User: Two sequences to work from.
Target, a bacterial 4Fe-4S binding protein: MSNCTLPPLDALSGPHAVAIVECPDCIACNPCSTVCKFGAITTASVEDIPVIDYEKCRGCGMCVQICPGLAIYMMRLSGDRAEITIPYEFLPFPAPGDTVDVLDREGRKLCKGTVLRTISREKSIGDTPTVTFEVDAAMAAEARDISFA
Starting binder, a 74-residue minibinder: PILIRDLIRPIIIEIKERFERKFKGLSEETLKLMIVKGLTQRIIRYLRRIAGKSVSEKEVEQILKEAKKIVDEL

Co-folded model of the target and the binder:
Amino acid sequence: MSNCTLPPLDALSGPHAVAIVECPDCIACNPCSTVCKFGAITTASVEDIPVIDYEKCRGCGMCVQICPGLAIYMMRLSGDRAEITIPYEFLPFPAPGDTVDVLDREGRKLCKGTVLRTISREKSIGDTPTVTFEVDAAMAAEARDISFA
Amino acid sequence: PILIRDLIRPIIIEIKERFERKFKGLSEETLKLMIVKGLTQRIIRYLRRIAGKSVSEKEVEQILKEAKKIVDEL
Repeated sequence: MSNCTLPPLDALSGPHAVAIVECPDCIACNPCSTVCKFGAITTASVEDIPVIDYEKCRGCGMCVQICPGLAIYMMRLSGDRAEITIPYEFLPFPAPGDTVDVLDREGRKLCKGTVLRTISREKSIGDTPTVTFEVDAAMAAEARDISFA
Repeated sequence: PILIRDLIRPIIIEIKERFERKFKGLSEETLKLMIVKGLTQRIIRYLRRIAGKSVSEKEVEQILKEAKKIVDEL
């Protein structure tokens, strides 16, 4: 993804996370818009990048769980910290409380972070596990993956 | 190189089975494209995490092409 468009600060600073779509391809699919019960995710055509209405998004994360391309994340800013939810299919699977290396989109180490919560493959509606981690808000634009230290 | 192939084959099988189960009611063409998208992204993430490789936009295009080829052979 050569261009990252973060939601407006007021959308990120609310009581729940909002979805961020970083879906760059032209392959026809729409599971994210189909799964969203709040109508927050729309596409003009199957070849267009989905658009998020942050006022309708309720932060449930179902779009992250269902996306076949692993292209959707959740983010919430709170003061100096960011909570980021990512699809995560590597083993070993992290647990709440774990300290992890936080990585950028290219797999480069940025800083340390803390795992806050997870959704296992078995509990995910799309069988994609998710991990929510906390990281310095200054890293929020770049933080997109984790690994164990 | 044989290690990468051995890792990719179980992932391809799992993705195909998972998507067939989760995305019912789609045409075979649409489902195949979704499998290609899913496979491509998982290969890219593996390369970045395990191999420590930067993956350029041109490499993404090549990986997508190879993913389509693999899926067509299934």
Where does the binder sit?

Expert: Mostly with helices 1 and 2, on a surface mixing greasy and acidic patches. The target offers P31, I66, P68, L70 and F90 for packing, and E89, E106, D127 and D145 as negative charges. Binder M34 and F23 cover the greasy centre, while R18, K22, R42 and R45 reach acids and backbone around it. All of this, poses and binding effects alike, comes from model predictions, not experiments.

User: Trial 1 is Q41A, in the middle of helix 2. What happens?

Expert: Q41A is predicted to boost binding, and it becomes the new reference. Q41 lies against target G69, and A41 still does. Nearby, binder R45 shifts its packing from L70 to F90. Probably a small, nonpolar side chain suits this tight spot beside glycine better than a longer polar one.

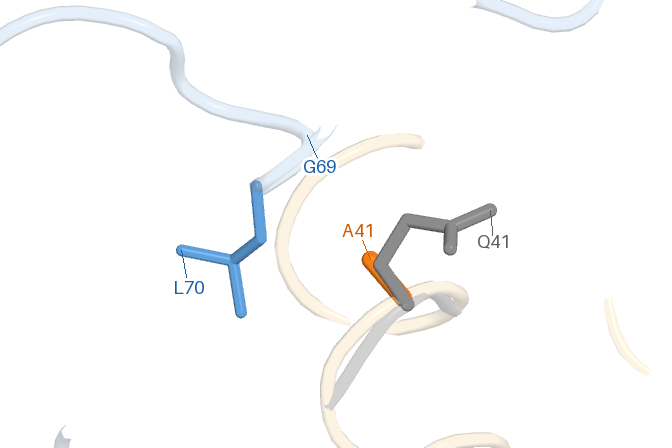
Q41A beside target G69 and L70, with the old side chain gray, the new one orange and target residues blue. Throughout, dashed lines are the polar contacts of just the one model drawn; the description keeps to bonds found in a majority of the models.

User: Trial 2 combines M34F on helix 2 with L64R and E73Q on helix 3. How does the set fare?

Expert: Computed binding goes up with M34F/L64R/E73Q, and all three substitutions enter the reference. F34 covers the same target residues as M34: C29, P31 and P68. L64 packs against I27, whereas R64 forms a salt bridge with D25. Residue 73 has no steady contact either way. The new charge pair may help, but the trial doesn't separate the three.

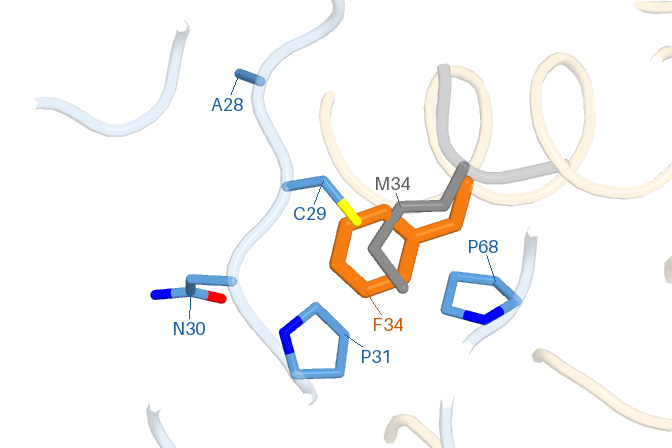
M34F near target A28, C29, N30, P31 and P68.

User: Trial 3 is R42L, on helix 2. What does leucine do there?

Expert: R42L is predicted to diminish binding by a large margin, so the reference stays. R42 bonds to the backbone of target P68, packs on L70 and pairs with E89. L42 keeps the L70 packing and leans on E89, but can offer neither hydrogen bond nor charge. That loss is the likely reason, since an acid is poorly matched by a greasy side chain.

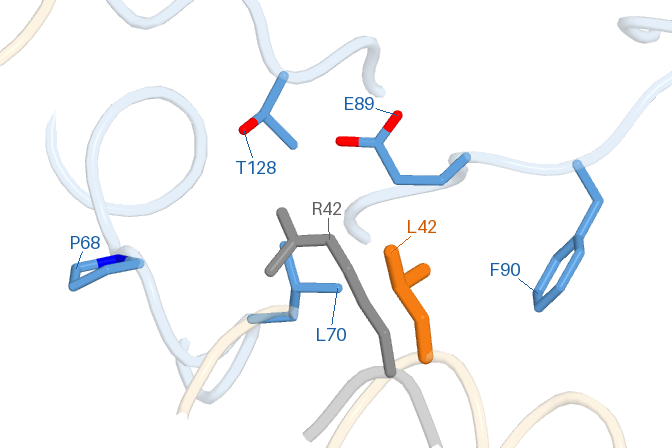
R42L near target P68, L70, E89, F90 and T128.

User: Trial 4 is R18Y, on helix 1. Is an aromatic residue a fair swap?

Expert: Computed binding goes down with R18Y, and the reference is unchanged. R18 has a salt bridge with target E89 and a hydrogen bond to the backbone of D127. Y18 turns to I66, I125 and G126, with a hydrogen bond to the I125 backbone. The tyrosine gains real contacts, but apparently they don't make up for losing a positive charge between two acids.

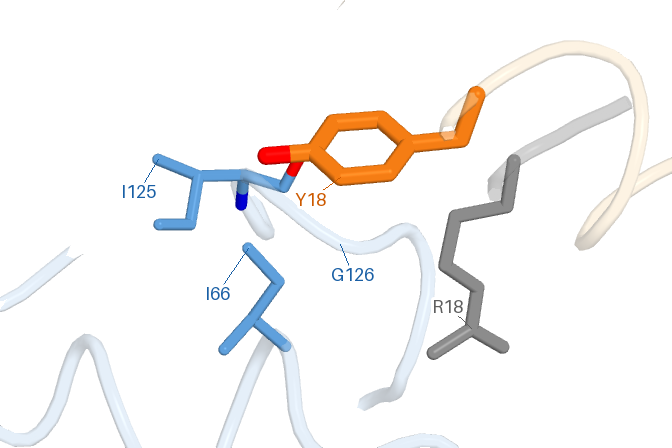
R18Y near target I66, I125 and G126, with the old binder laid onto the new pose.

User: Trial 5 reverses a charge at the start of helix 3: E57K. Does it matter?

Expert: Hardly: E57K leaves computed binding about the same, and the reference is kept. E57 only grazes target M1, and K57 has no steady contact. R49 loses its salt bridge with D145 in the new pose, yet the prediction barely moves. Position 57 looks like the rim of the interface.

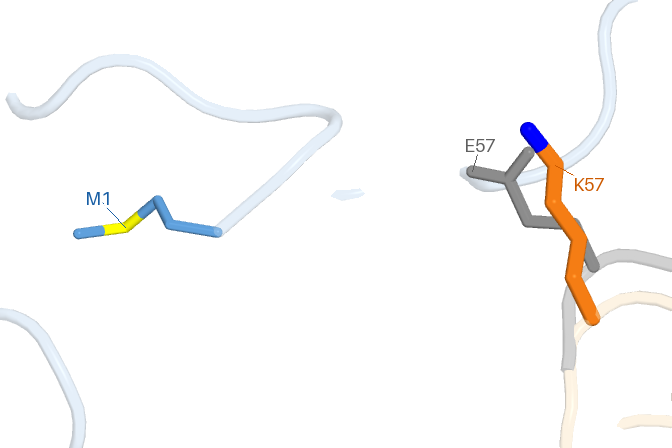
E57K near target M1.

User: Trial 6 joins F19I on helix 1, L33M on helix 2 and E57D on helix 3. What is the result?

Expert: F19I/L33M/E57D is predicted to diminish binding, so none of it is carried forward. F19 packs on target P68, but I19 finds no steady contact. M33 rests on I27, which L33 only brushes, and D57 still just grazes M1. Elsewhere, K22 loses its salt bridge with D127. The lost aromatic packing may contribute, though the substitutions aren't tested apart.

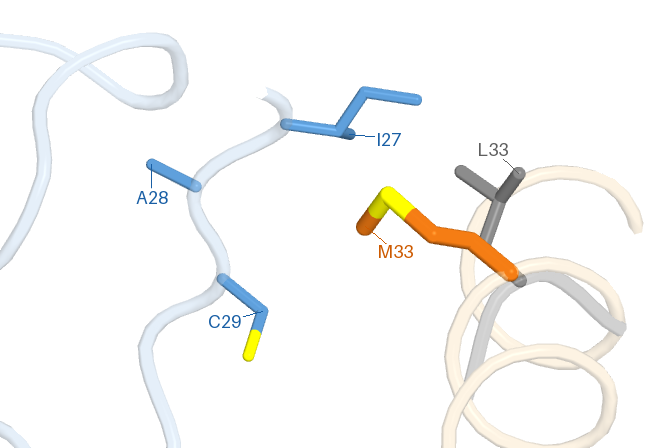
L33M near target I27, A28 and C29.

User: Trial 7 changes three basic residues: K22E on helix 1, with R42Y and R48Y on helix 2. How does binding respond?

Expert: Computed binding goes down sharply with K22E/R42Y/R48Y, and the reference stands. K22 pairs with target D127, while E22 moves to I66. Y42 keeps a hydrogen bond to E89 but loses the P68 backbone bond and the L70 packing. R48 pairs with E106, and Y48 instead touches G107 and bonds to D145. Removing three positive charges from an acidic surface is a plausible cause, with no way to divide the blame.

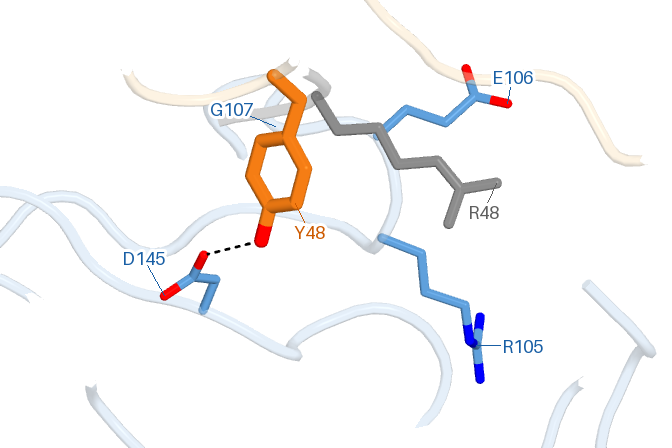
R48Y near target R105, E106, G107 and D145.

User: Trial 8 makes four changes: L33N, K37H and R49H on helix 2, and S54R in the loop after it. What does the model say?

Expert: L33N/K37H/R49H/S54R is predicted to boost binding, and all four join the reference. N33 packs on target I27 and bonds to the backbone of A28. H37 bonds to the I27 backbone, giving up K37's contacts with D25 and G69. H49 sits on Y88 and F90 and bonds to D145, replacing R49's salt bridge there. R54 packs on R108 despite the like charge. The new polar contacts with loop backbone may help, but no single substitution can be credited.

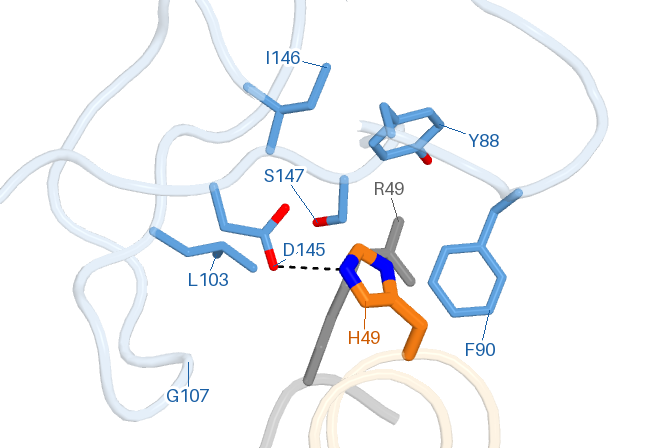
R49H near target Y88, F90, L103, G107, D145, I146 and S147.

User: Trial 9 sets K22V on helix 1 beside H37Q and I44V on helix 2. Up or down?

Expert: Down: K22V/H37Q/I44V is predicted to diminish binding, and the reference remains. K22 has a salt bridge with target D127 and a bond to the I125 backbone, but V22 merely skims I66 and I125. Q37 packs on I27 and P68 without H37's bond to the I27 backbone. Residue 44 has no steady contact in either form. Lost polar contacts at 22 and 37 are the likeliest reason.

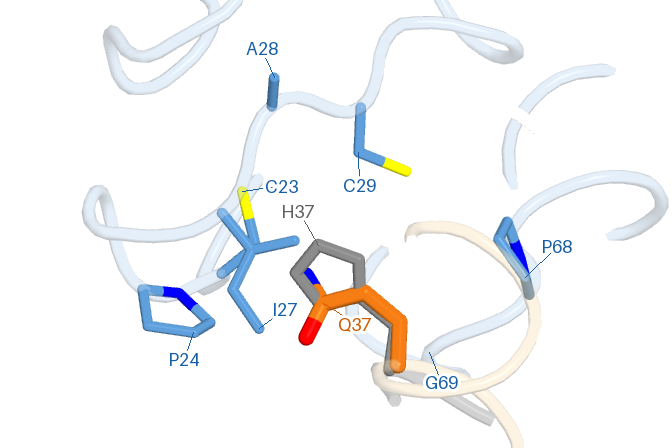
H37Q near target C23, P24, I27, A28, C29, P68 and G69.

User: Trial 10 pairs R45V and Y46F on helix 2 with S56R in the following loop. What follows?

Expert: Computed binding goes down by a wide margin with R45V/Y46F/S56R, which is not adopted. R45 bonds to the backbone of target L70 and packs on L70 and F90; V45 keeps only F90. Residue 46 grazes F90 before and after, and R56 loses S56's faint touch on E106. Valine's short, uncharged side chain is the probable weak point, though the group is untested separately.

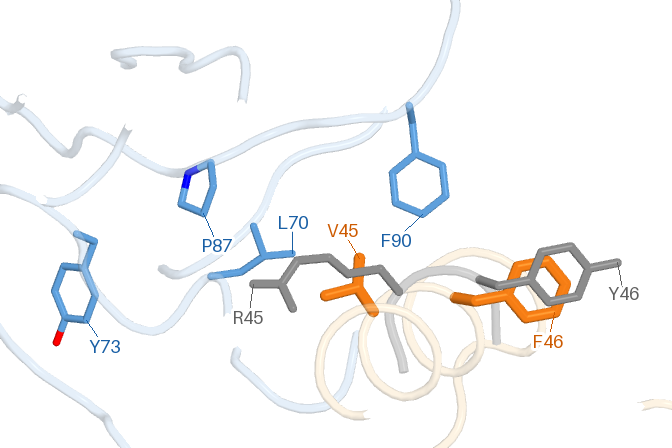
R45V and Y46F near target L70, Y73, P87 and F90.

User: Trial 11 puts R18S and F19I on helix 1 together with R42L on helix 2. Does the interface hold?

Expert: R18S/F19I/R42L is predicted to diminish binding greatly, and the reference stays. The model settles on no placement it trusts, so the new contacts can't be read. In the reference, R18 and R42 both pair with target E89, and F19 packs on P68. Losing both charges and an aromatic ring together may be too much.

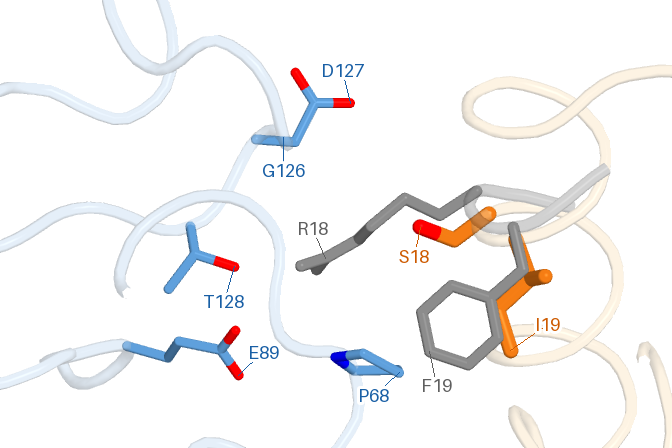
R18S and F19I near target P68, E89, G126, D127 and T128.

User: Trial 12 takes F23Y, at the end of helix 1, with F34Q and R45K on helix 2. What happens?

Expert: F23Y/F34Q/R45K sends computed binding down heavily, so the reference is retained. Y23 keeps its packing on target P31, I66 and P68 and adds a bond to the I66 backbone. Q34 loses P31, and K45 holds L70 and F90 but not the bond to L70's backbone. N33 and H37 also lose their backbone bonds. A polar side chain at 34 is probably a poor match for the greasy centre, although the changes come as a set.

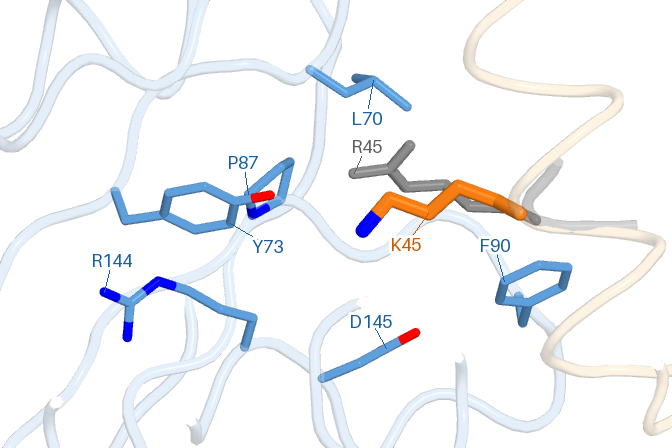
R45K near target L70, Y73, P87, F90, R144 and D145.

User: Trial 13 is R18E and K22Y on helix 1, plus F34I on helix 2. How does it compare?

Expert: Much lower: R18E/K22Y/F34I is predicted to diminish binding strongly, and nothing is kept. E18 loses the salt bridge with target E89 and hardly meets G126 and D127. Y22 gains I66 and keeps a bond to the I125 backbone, but not the charge pair with D127. I34 keeps P31 and P68 without C29. An acid at 18, facing acids, likely invites repulsion, but the shares are unknown.

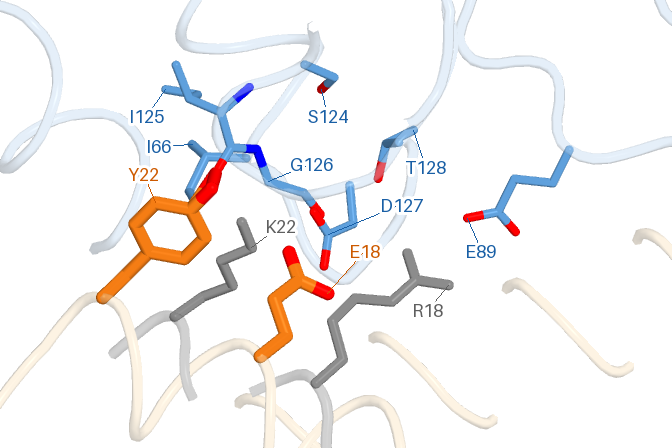
R18E and K22Y near target I66, E89, S124, I125, G126, D127 and T128.

User: Trial 14 brings T30M, at the start of helix 2, with E59D and Q62R on helix 3. Any effect?

Expert: Yes, computed binding goes up with T30M/E59D/Q62R, and the trio becomes the reference. T30 has no steady contact, while M30 packs on target A28. Residues 59 and 62 touch nothing steadily in either form. F23 also gains packing on T34. The added greasy contact at 30 is a reasonable explanation, not an isolated one.

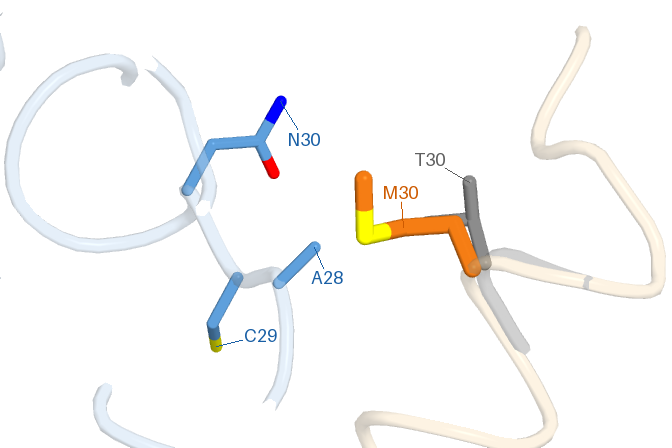
T30M near target A28, C29 and N30.

User: Trial 15 has R18K on helix 1, H49F on helix 2, R54Y in the loop and E57M on helix 3. What is the prediction?

Expert: R18K/H49F/R54Y/E57M is predicted to diminish binding by a large step, leaving the reference in place. K18 keeps D127 but loses the salt bridge with target E89 and the bond to T128. F49 gains packing on L103 and S147, yet gives up H49's hydrogen bond to D145. Y54 drops E106, and M57 changes little. The lost polar contacts at 18 and 49 may matter most.

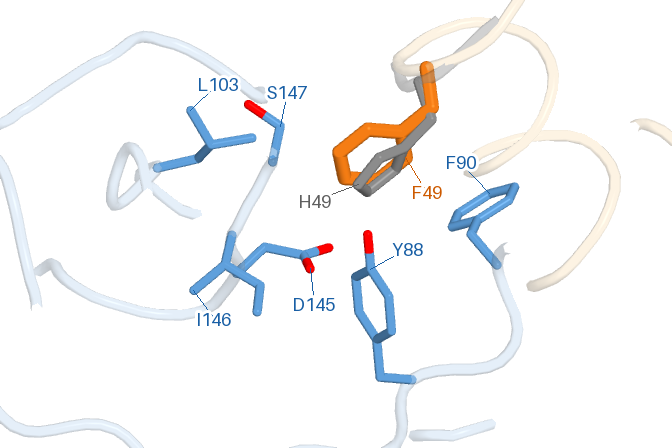
H49F near target Y88, F90, L103, D145, I146 and S147.

User: Trial 16 joins K16H on helix 1, F34M and H37R on helix 2, and R54E in the loop. Where does that land?

Expert: Far lower: computed binding goes down with K16H/F34M/H37R/R54E, and the reference stands. M34 loses target C29, R37 loses P24 but keeps its bond to the I27 backbone, and E54 loses E106 while holding R108. Residue 16 has no steady contact. These modest losses don't fully explain so large a drop.

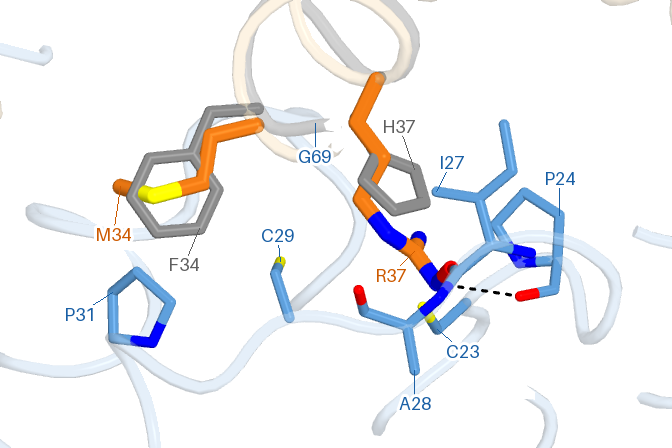
H37R and F34M near target C23, P24, I27, A28, C29, P31 and G69.

User: Which design comes out best overall?

Expert: The trial 14 design, which carries the substitutions of trials 1, 2, 8 and 14. It is predicted to bind far better than the start.
Best design: PILIRDLIRPIIIEIKERFERKFKGLSEEMLKNFIVHGLTARIIRYLRHIAGKRVSEKDVERIRKEAKKIVDQL

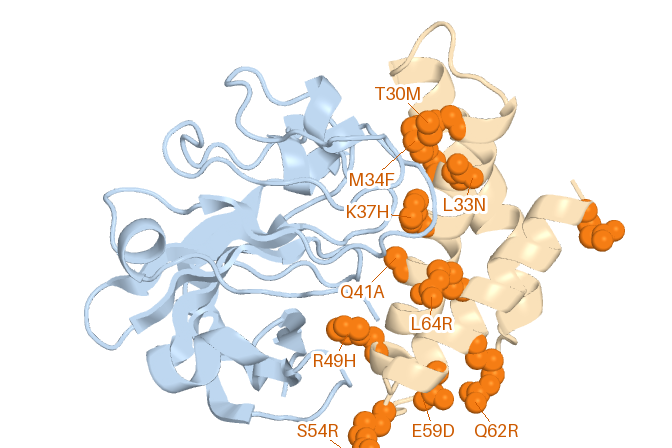
The whole final complex, target pale blue and binder pale orange, with side chains that differ from the start as orange spheres.

User: So what does this target want from a binder?

Expert: The predictions favor positive charge around a greasy centre. The clearest evidence is from single substitutions: arginine at 42 and 18, where both reach target E89, and small alanine at 41 beside G69. At 22 and 45, the long basic residues K22 and R45 look valuable, since every replacement sits in a losing group, including lysine at 45.

For the centre, the predictions favor phenylalanine at 34, against C29, P31 and P68; isoleucine, glutamine and methionine there all appear in losing groups. F19 seems worth keeping for similar reasons. Along the 24–30 loop, M30, N33 and H37 arrive in winning groups, as does H49 beside F90 and D145, so their individual worth is less certain.

What to avoid is acid or lost charge near E89 and D127, and trading backbone hydrogen bonds for packing alone. Position 57, at the rim, looks tolerant.